# Reading a nanobody interface with an EthD domain

The target is an EthD domain-containing protein from Alphaproteobacteria. Its site combines a beta strand, whose backbone is available for hydrogen bonding, with neighbouring helices bearing hydrophobic and charged side chains.

Target sequence: MAHATLIVTCSGGTYFDRDHYVDVHLPLALACWQRHGLESASAYFPRDADATDVSVGIYRFRDEDALHAALASAETEAVMADVPRFTDATVSRIVGTPL

Starting nanobody: QVQLQESGGGLVQAGGSLTLSCAVSGLIDFVEVVGWFRQAPGKEREFVAAINWNSGRTYYTDSVKGRFTISRDNAKNTVFLQMNSLKPEDTAVYYCAADLVDRGPGVDPEKYYNYWGQGTQVTVSS

Predicted complex (target, then binder):
């Protein structure tokens, strides 16, 4: 059974609080989605200050049904409501399948 | 919560054209993809087309490629399905739906779309 990875890219905007993302948002996502098969959450930031993408979040789920259950859950409202506390960037969400 | 409302359905002769609209409201920041599905009598609901709300990337099922065009107007929070060269087999109830993530081409079944409209009937006569 293939893992499903939620890849969240933030682009543009006027602010991005990296410490909040790593220290607050990722733990919140784990607390909210672990019961729905979330296995890990990681953040990556560009080395280039001029990069269009300002962050990449990697959320690894047991499988695609688990990812769907997490996103459809009531807990997702809390995760989404935290986003303005760290950024006003455009948020893009895609699914990746690891090899 | 995201609300979707379809409009533009109706009766049209084969070879004709019709434009469907899907108005998106509520927590639209949750929406990554808006798609169209259709269900003919006695058949399972099938994917027709989708557009990524943010990037504008589009996906189509093979039977509608070249005939249908999906587009968006983000200022009006609306997605359109332009249907040209309509055939009797396009007769169905058309539903718009929203997905919180872009799953790419080879679009998965309806079970992954979180929010659904009530549907609009399209009837193509011979």

All structures and effects on binding here are computed, not measured. Numbering is sequential along each chain and follows no antibody scheme. Edits are always to the binder, and each design is compared with the parent sequence, the best so far. Edits carry forward only when a design becomes the parent.

## 1. F30W and D108Y

Q: F30 in CDR1 rests against target M80 and hydrogen-bonds through its backbone to R93, while D108 in CDR3 has no steady contact. How should the F30W/D108Y design rank against the parent sequence in predicted binding?

A: Above it, and it becomes the parent. W30 keeps both contacts and also reaches target T76 and E77, while Y108 makes no lasting contact. The larger ring probably covers more of the helix, though the edits are not tested separately.

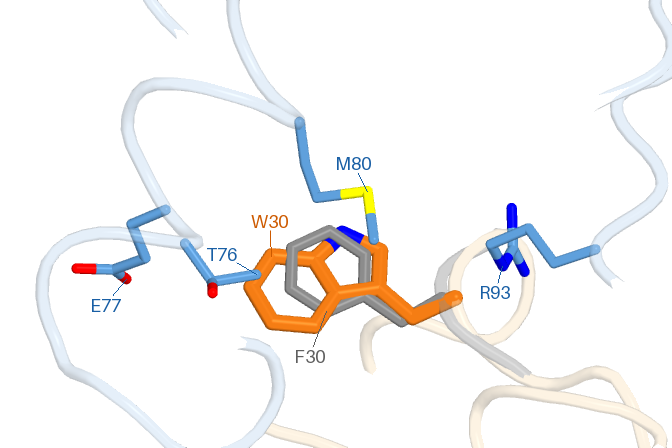
F30W is shown with target T76, E77, M80 and R93, the old side chain in gray, the new in orange and the target's in blue. Here and below, any dashes link polar atoms that lie close in one sampled model; the description keeps to bonds found in a majority of the models.

## 2. V31D and N54H

Q: V31 grazes target R93, and N54 in CDR2 brushes target T90, V91 and S92. Is V31D/N54H neutral as far as binding goes?

A: No, it is predicted to be highly detrimental. The binder cannot be placed with confidence, so no new contacts are available to explain the loss.

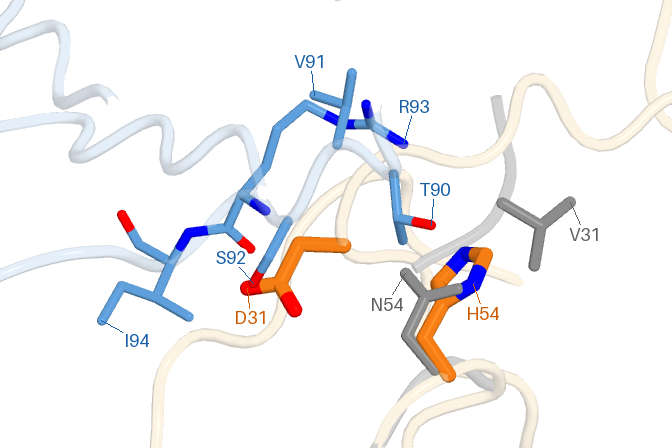
V31D and N54H are laid onto the parent's pose beside target T90 to I94.

## 3. W53T, P109E and N114I

Q: W53 and P109 have no steady contacts, and N114 only skims target H68, L71 and A72. Would W53T/P109E/N114I make a stronger or a weaker candidate?

A: Much stronger, by prediction, and all three edits carry forward. I114 packs against target L71 and A72, and binder Y112 gains a backbone hydrogen bond to H68, although W30 loses touch with target T76. T53 and E109 form no stable contacts. Matching a hydrophobic side chain to a hydrophobic patch is a plausible cause, but N114I is not isolated.

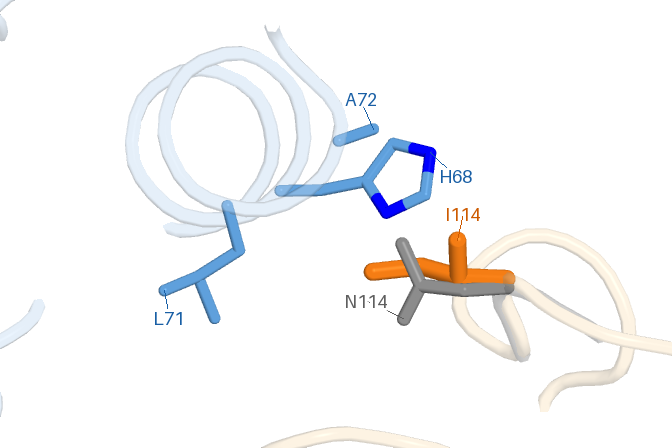
N114I is shown with target H68, L71 and A72.

## 4. D102Y and R103Y

Q: D102 pairs backbone to backbone with target R93 and V95 and lies against I94. R103 forms a salt bridge with target E64 and touches V95. Is D102Y/R103Y expected to keep, gain or lose binding?

A: It is expected to lose a great deal, and no reliable pose emerges. Tyrosine cannot replace the salt bridge, and two adjacent rings may disturb the strand pairing.

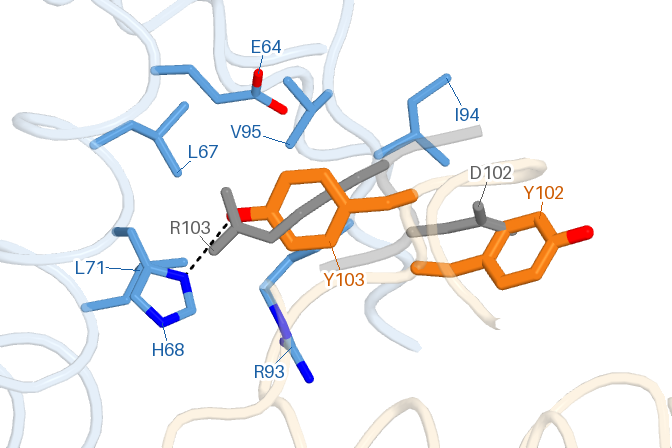
D102Y and R103Y appear with target residues including E64, R93, I94 and V95.

## 5. V101S and Y112I

Q: V101 nestles among target L6, L71, R93, I94 and V95. Y112 lies against target E64, D65 and H68, hydrogen-bonding to the last two. Does V101S/Y112I disrupt association?

A: Yes, modelled association is severely disrupted. S101 touches only target R93, and I112 keeps only the backbone bond to H68. Binder K111 loses its salt bridge to target D65, though E32 gains a hydrogen bond to target S92. Serine is probably too small and polar for the hydrophobic cluster, and isoleucine lacks tyrosine's ring and hydroxyl.

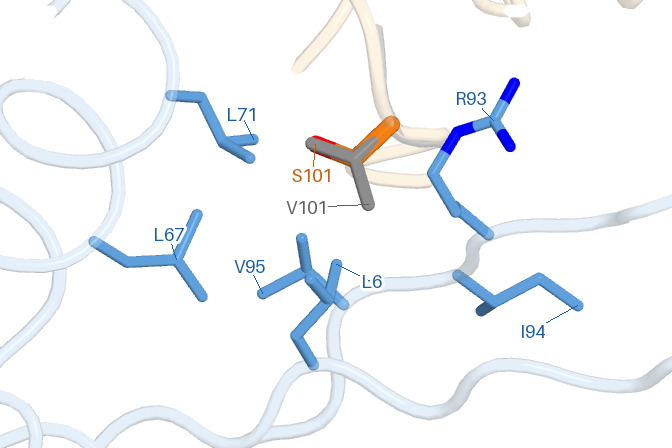
V101S is shown among target L6, L67, L71, R93, I94 and V95.

## 6. V31R and I114Y

Q: V31 lightly touches target R93, and I114 sits on target L71 and A72. Where should V31R/I114Y rank against the parent sequence?

A: Far below it in predicted binding, with no dependable pose. Arginine may repel target R93, or tyrosine may be too bulky for the helix patch.

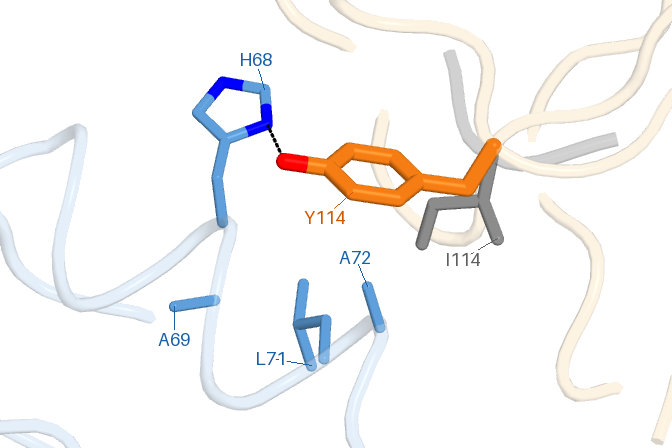
I114Y is shown with target H68, A69, L71 and A72.

## 7. L100Y and V101I

Q: L100 leans on target L71 and bonds through its backbone to R93, while V101 fills the cluster around target L6 and I94. Is L100Y/V101I a neutral change?

A: No, it is computed to be very harmful, and the binder's placement becomes uncertain. Both side chains grow, so crowding between strand and helix is possible, although the modest V101I edit cannot be judged alone.

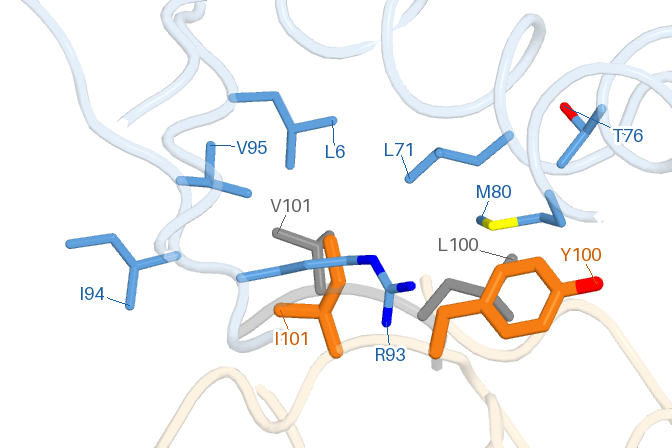
L100Y and V101I appear with target residues including L6, L71, R93 and I94.

## 8. W30F, E109P and I114N

Q: W30 contacts target E77, M80 and R93, E109 has no steady partner, and I114 covers target L71 and A72. Would restoring the starting residues through W30F/E109P/I114N give a stronger or a weaker candidate?

A: Much weaker, the prediction suggests. F30 keeps target M80 and R93 but loses E77, N114 merely grazes the helix, and P109 has no steady partner either. This supports a role for packing at 30 and 114 without separating their contributions.

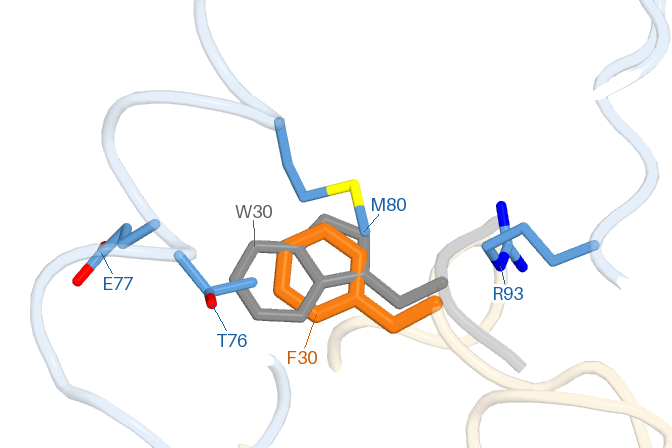
W30F is shown with target T76, E77, M80 and R93.

## 9. L100Q, V101Y and Y112R

Q: L100 contacts target L71 and R93, V101 occupies the hydrophobic cluster, and Y112 engages target E64, D65 and H68. Should L100Q/V101Y/Y112R keep, gain or lose binding?

A: A large loss is predicted, and no trustworthy pose remains. Polarity at 100, bulk at 101 and removal of the ring at 112 could each contribute.

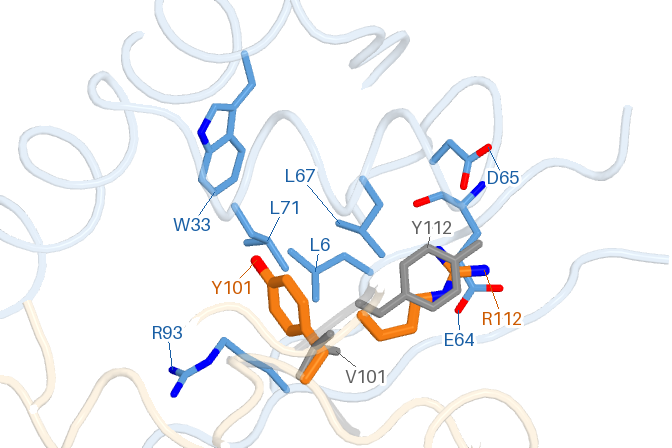
V101Y and Y112R are laid onto the parent's pose near target L6, E64, D65, L71 and R93.

## 10. E32D and N54E

Q: E32 packs against target S92 and R93, forming a salt bridge with R93 and a hydrogen bond to its backbone. In this parent, N54 bonds to the backbone of target V91. Does E32D/N54E disrupt association?

A: Yes, predicted association suffers greatly. D32 keeps the salt bridge and hydrogen bond but loses the packing, while E54 only brushes target T90 and V91. The charge pair is apparently not enough, and either shorter reach at 32 or the new charge at 54 may be responsible.

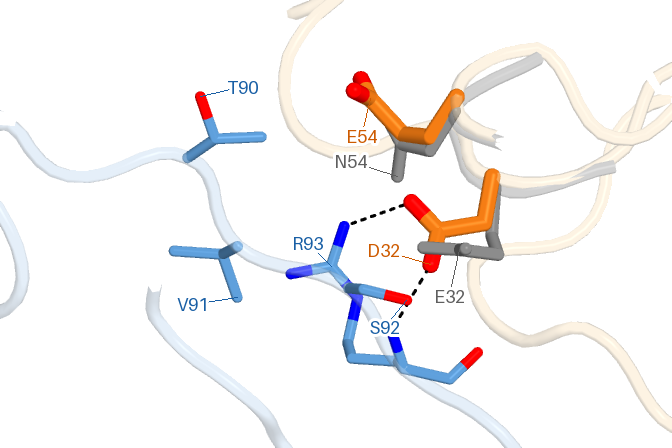
E32D and N54E are shown along target T90 to R93.

## 11. E32Q and N54I

Q: E32 again starts with its packing, hydrogen bond and salt bridge at target S92 and R93, and N54 with its bond to target V91. How should E32Q/N54I rank against the parent sequence?

A: Above it in predicted binding, so it becomes the parent. Q32 gives up the salt bridge but keeps the packing and bonds to the backbones of both target V91 and R93. I54 only skims the strand, and binder D29 loses its backbone bond to R93. Glutamine matches glutamate's length and can both donate and accept hydrogen bonds, which may suit an exposed strand, though N54I could also contribute.

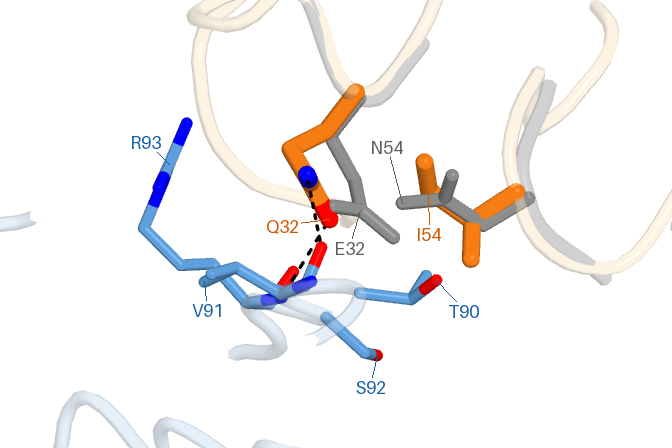
E32Q and N54I are shown along target T90 to R93.

## 12. I54V, L100V and Y112G

Q: I54 skims target T90 to S92, L100 contacts target L71 and R93, and Y112 engages target E64, D65 and H68. Is I54V/L100V/Y112G neutral for binding?

A: No, it is predicted to be strongly detrimental. Both valines keep their predecessors' contacts, but G112 scarcely reaches target H68, and binder K111 loses its salt bridge to D65. New hydrogen bonds from binder D29 to target R93 and binder R103 to target H68 do not compensate. The missing tyrosine is the likeliest cause.

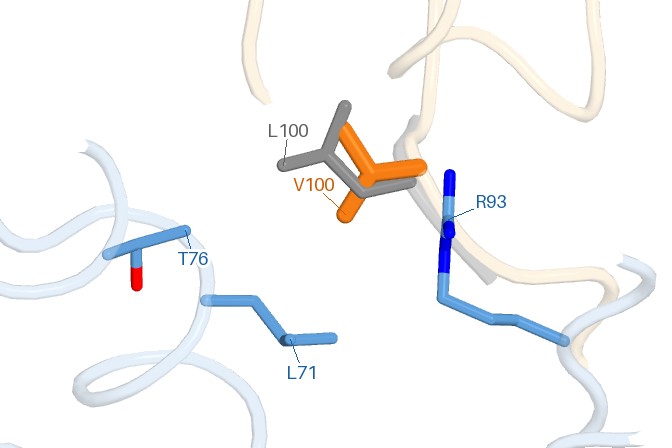
L100V is shown with target L71, T76 and R93.

## 13. W30Y, D102M and I114Y

Q: W30 now contacts target T76, E77, M80 and R93, D102 pairs with target R93 and V95, and I114 rests on target L71 and A72. Would W30Y/D102M/I114Y be a stronger or a weaker candidate?

A: Far weaker, as modelled, with no convincing pose from which to assign blame. I114Y also appears in design 6, which hints that a ring fits poorly there.

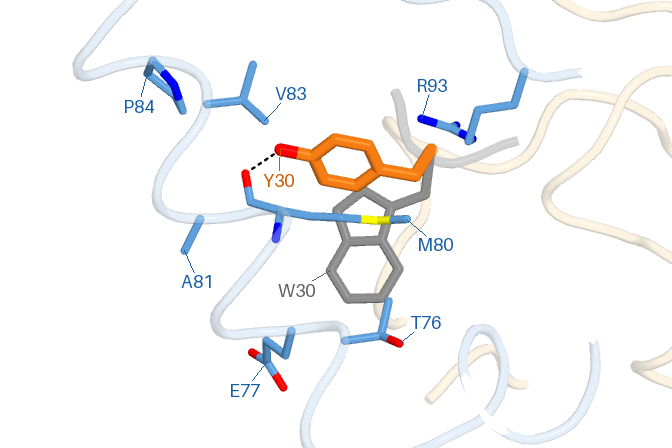
W30Y appears with target residues including T76, E77, M80 and R93.

## 14. V31P, L100F and D102G

Q: V31 grazes target R93, L100 contacts target L71 and R93, and D102 pairs with target R93 and V95. Is V31P/L100F/D102G expected to keep, gain or lose binding?

A: A heavy loss is expected. P31 has no steady contact, F100 shifts to target M80, and G102 pairs only with R93. Binder W30 loses target E77, M80 and R93, although binder D29 gains a salt bridge to R93 and K111 a backbone bond to target H68. Rigid proline and flexible glycine may reshape the loops, and F100 may displace W30.

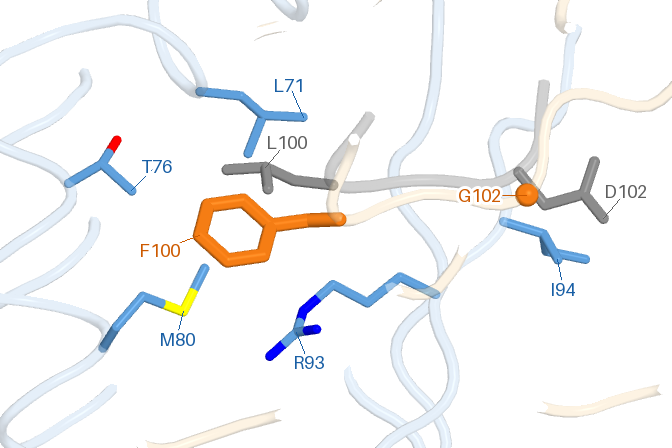
L100F and D102G are shown with target L71, T76, M80, R93 and I94.

## 15. Q32E and D102Y

Q: Q32 bonds to the backbones of target V91 and R93 and lies against S92 and R93, while D102 pairs with target R93 and V95. Does Q32E/D102Y disrupt association?

A: Yes, severely, according to the prediction. E32 trades the bond to target V91 for one to S92. Y102 keeps the pairing and touches target I94, but binder L100, V101 and K111 lose their respective contacts with target L71, I94 and D65. The ring may gain its contact by pushing the rest of CDR3 out of place, though Q32E may share the cost.

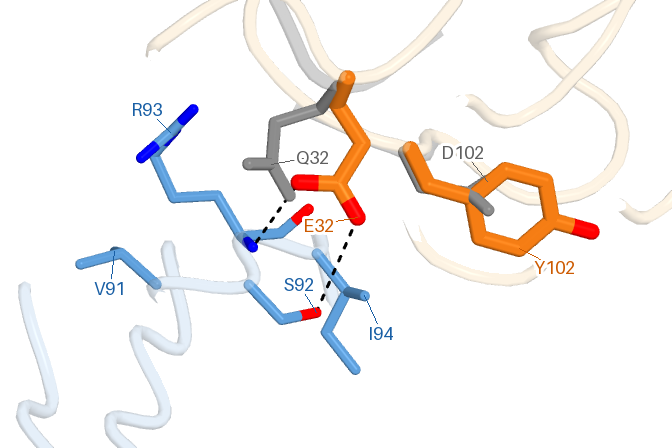
Q32E and D102Y are shown along target V91 to I94.

## 16. L100F and I114T

Q: L100 and I114 both pack against target L71, with L100 also bonding to target R93 and I114 touching target A72. How should L100F/I114T rank against the parent sequence?

A: Far below it in computed binding. F100 keeps its contacts and adds target A72, but T114 only brushes H68 and A72. Binder V101 loses target L6, and Y112 loses its backbone bond to target H68, which instead bonds to binder R103. The larger ring may unsettle its neighbours, while threonine probably covers the helix less well.

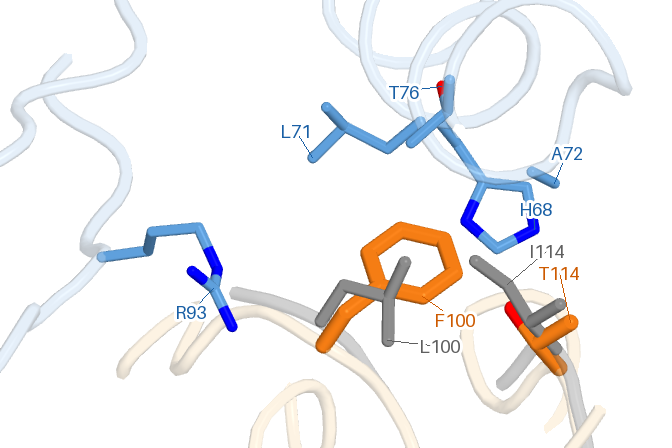
L100F and I114T are shown with target H68, L71, A72, T76 and R93.

## The resulting binder

Design 11 is the overall best, with a confidently modelled interface and far better predicted binding than the start. It carries F30W, E32Q, W53T, N54I, D108Y, P109E and N114I.

Final sequence: QVQLQESGGGLVQAGGSLTLSCAVSGLIDWVQVVGWFRQAPGKEREFVAAINTISGRTYYTDSVKGRFTISRDNAKNTVFLQMNSLKPEDTAVYYCAADLVDRGPGVYEEKYYIYWGQGTQVTVSS

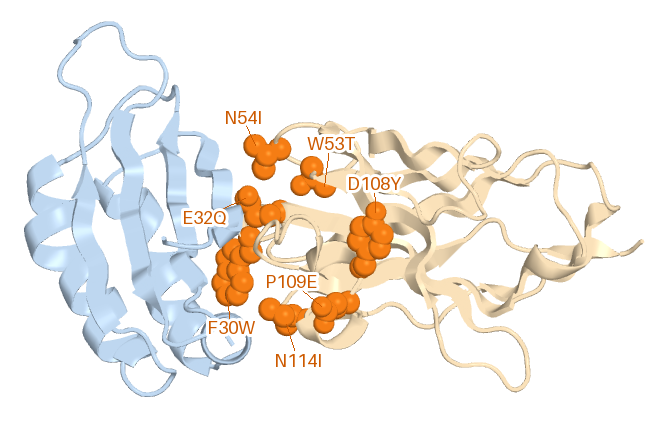
The whole final complex is shown with the target pale blue, the binder pale orange and side chains that differ from the start as orange spheres.

## What this target wants from a binder

The predictions favor a binder that holds strand and helices together, though every design combines edits, so individual preferences are inferred. Along target V91 to V95, they favor hydrogen bonds to the backbone, supplied by a glutamine side chain at binder position 32 and by the backbone of D102.

They also favor medium-sized aliphatic residues, binder L100, V101 and I114, around target L71, and a broad tryptophan at 30 over target T76, E77 and M80. The target's acidic E64 and D65 are best met by positive R103 and K111, alongside the ring and hydroxyl of binder Y112. Binder positions 53, 108 and 109 make no steady contact, and 54 ends up marginal.

The changes to avoid are aromatic or polar replacements at 100, 101 and 114, removal of the ring at 112, replacement of D102 or R103, a shorter side chain at 32, and charge or proline at 31.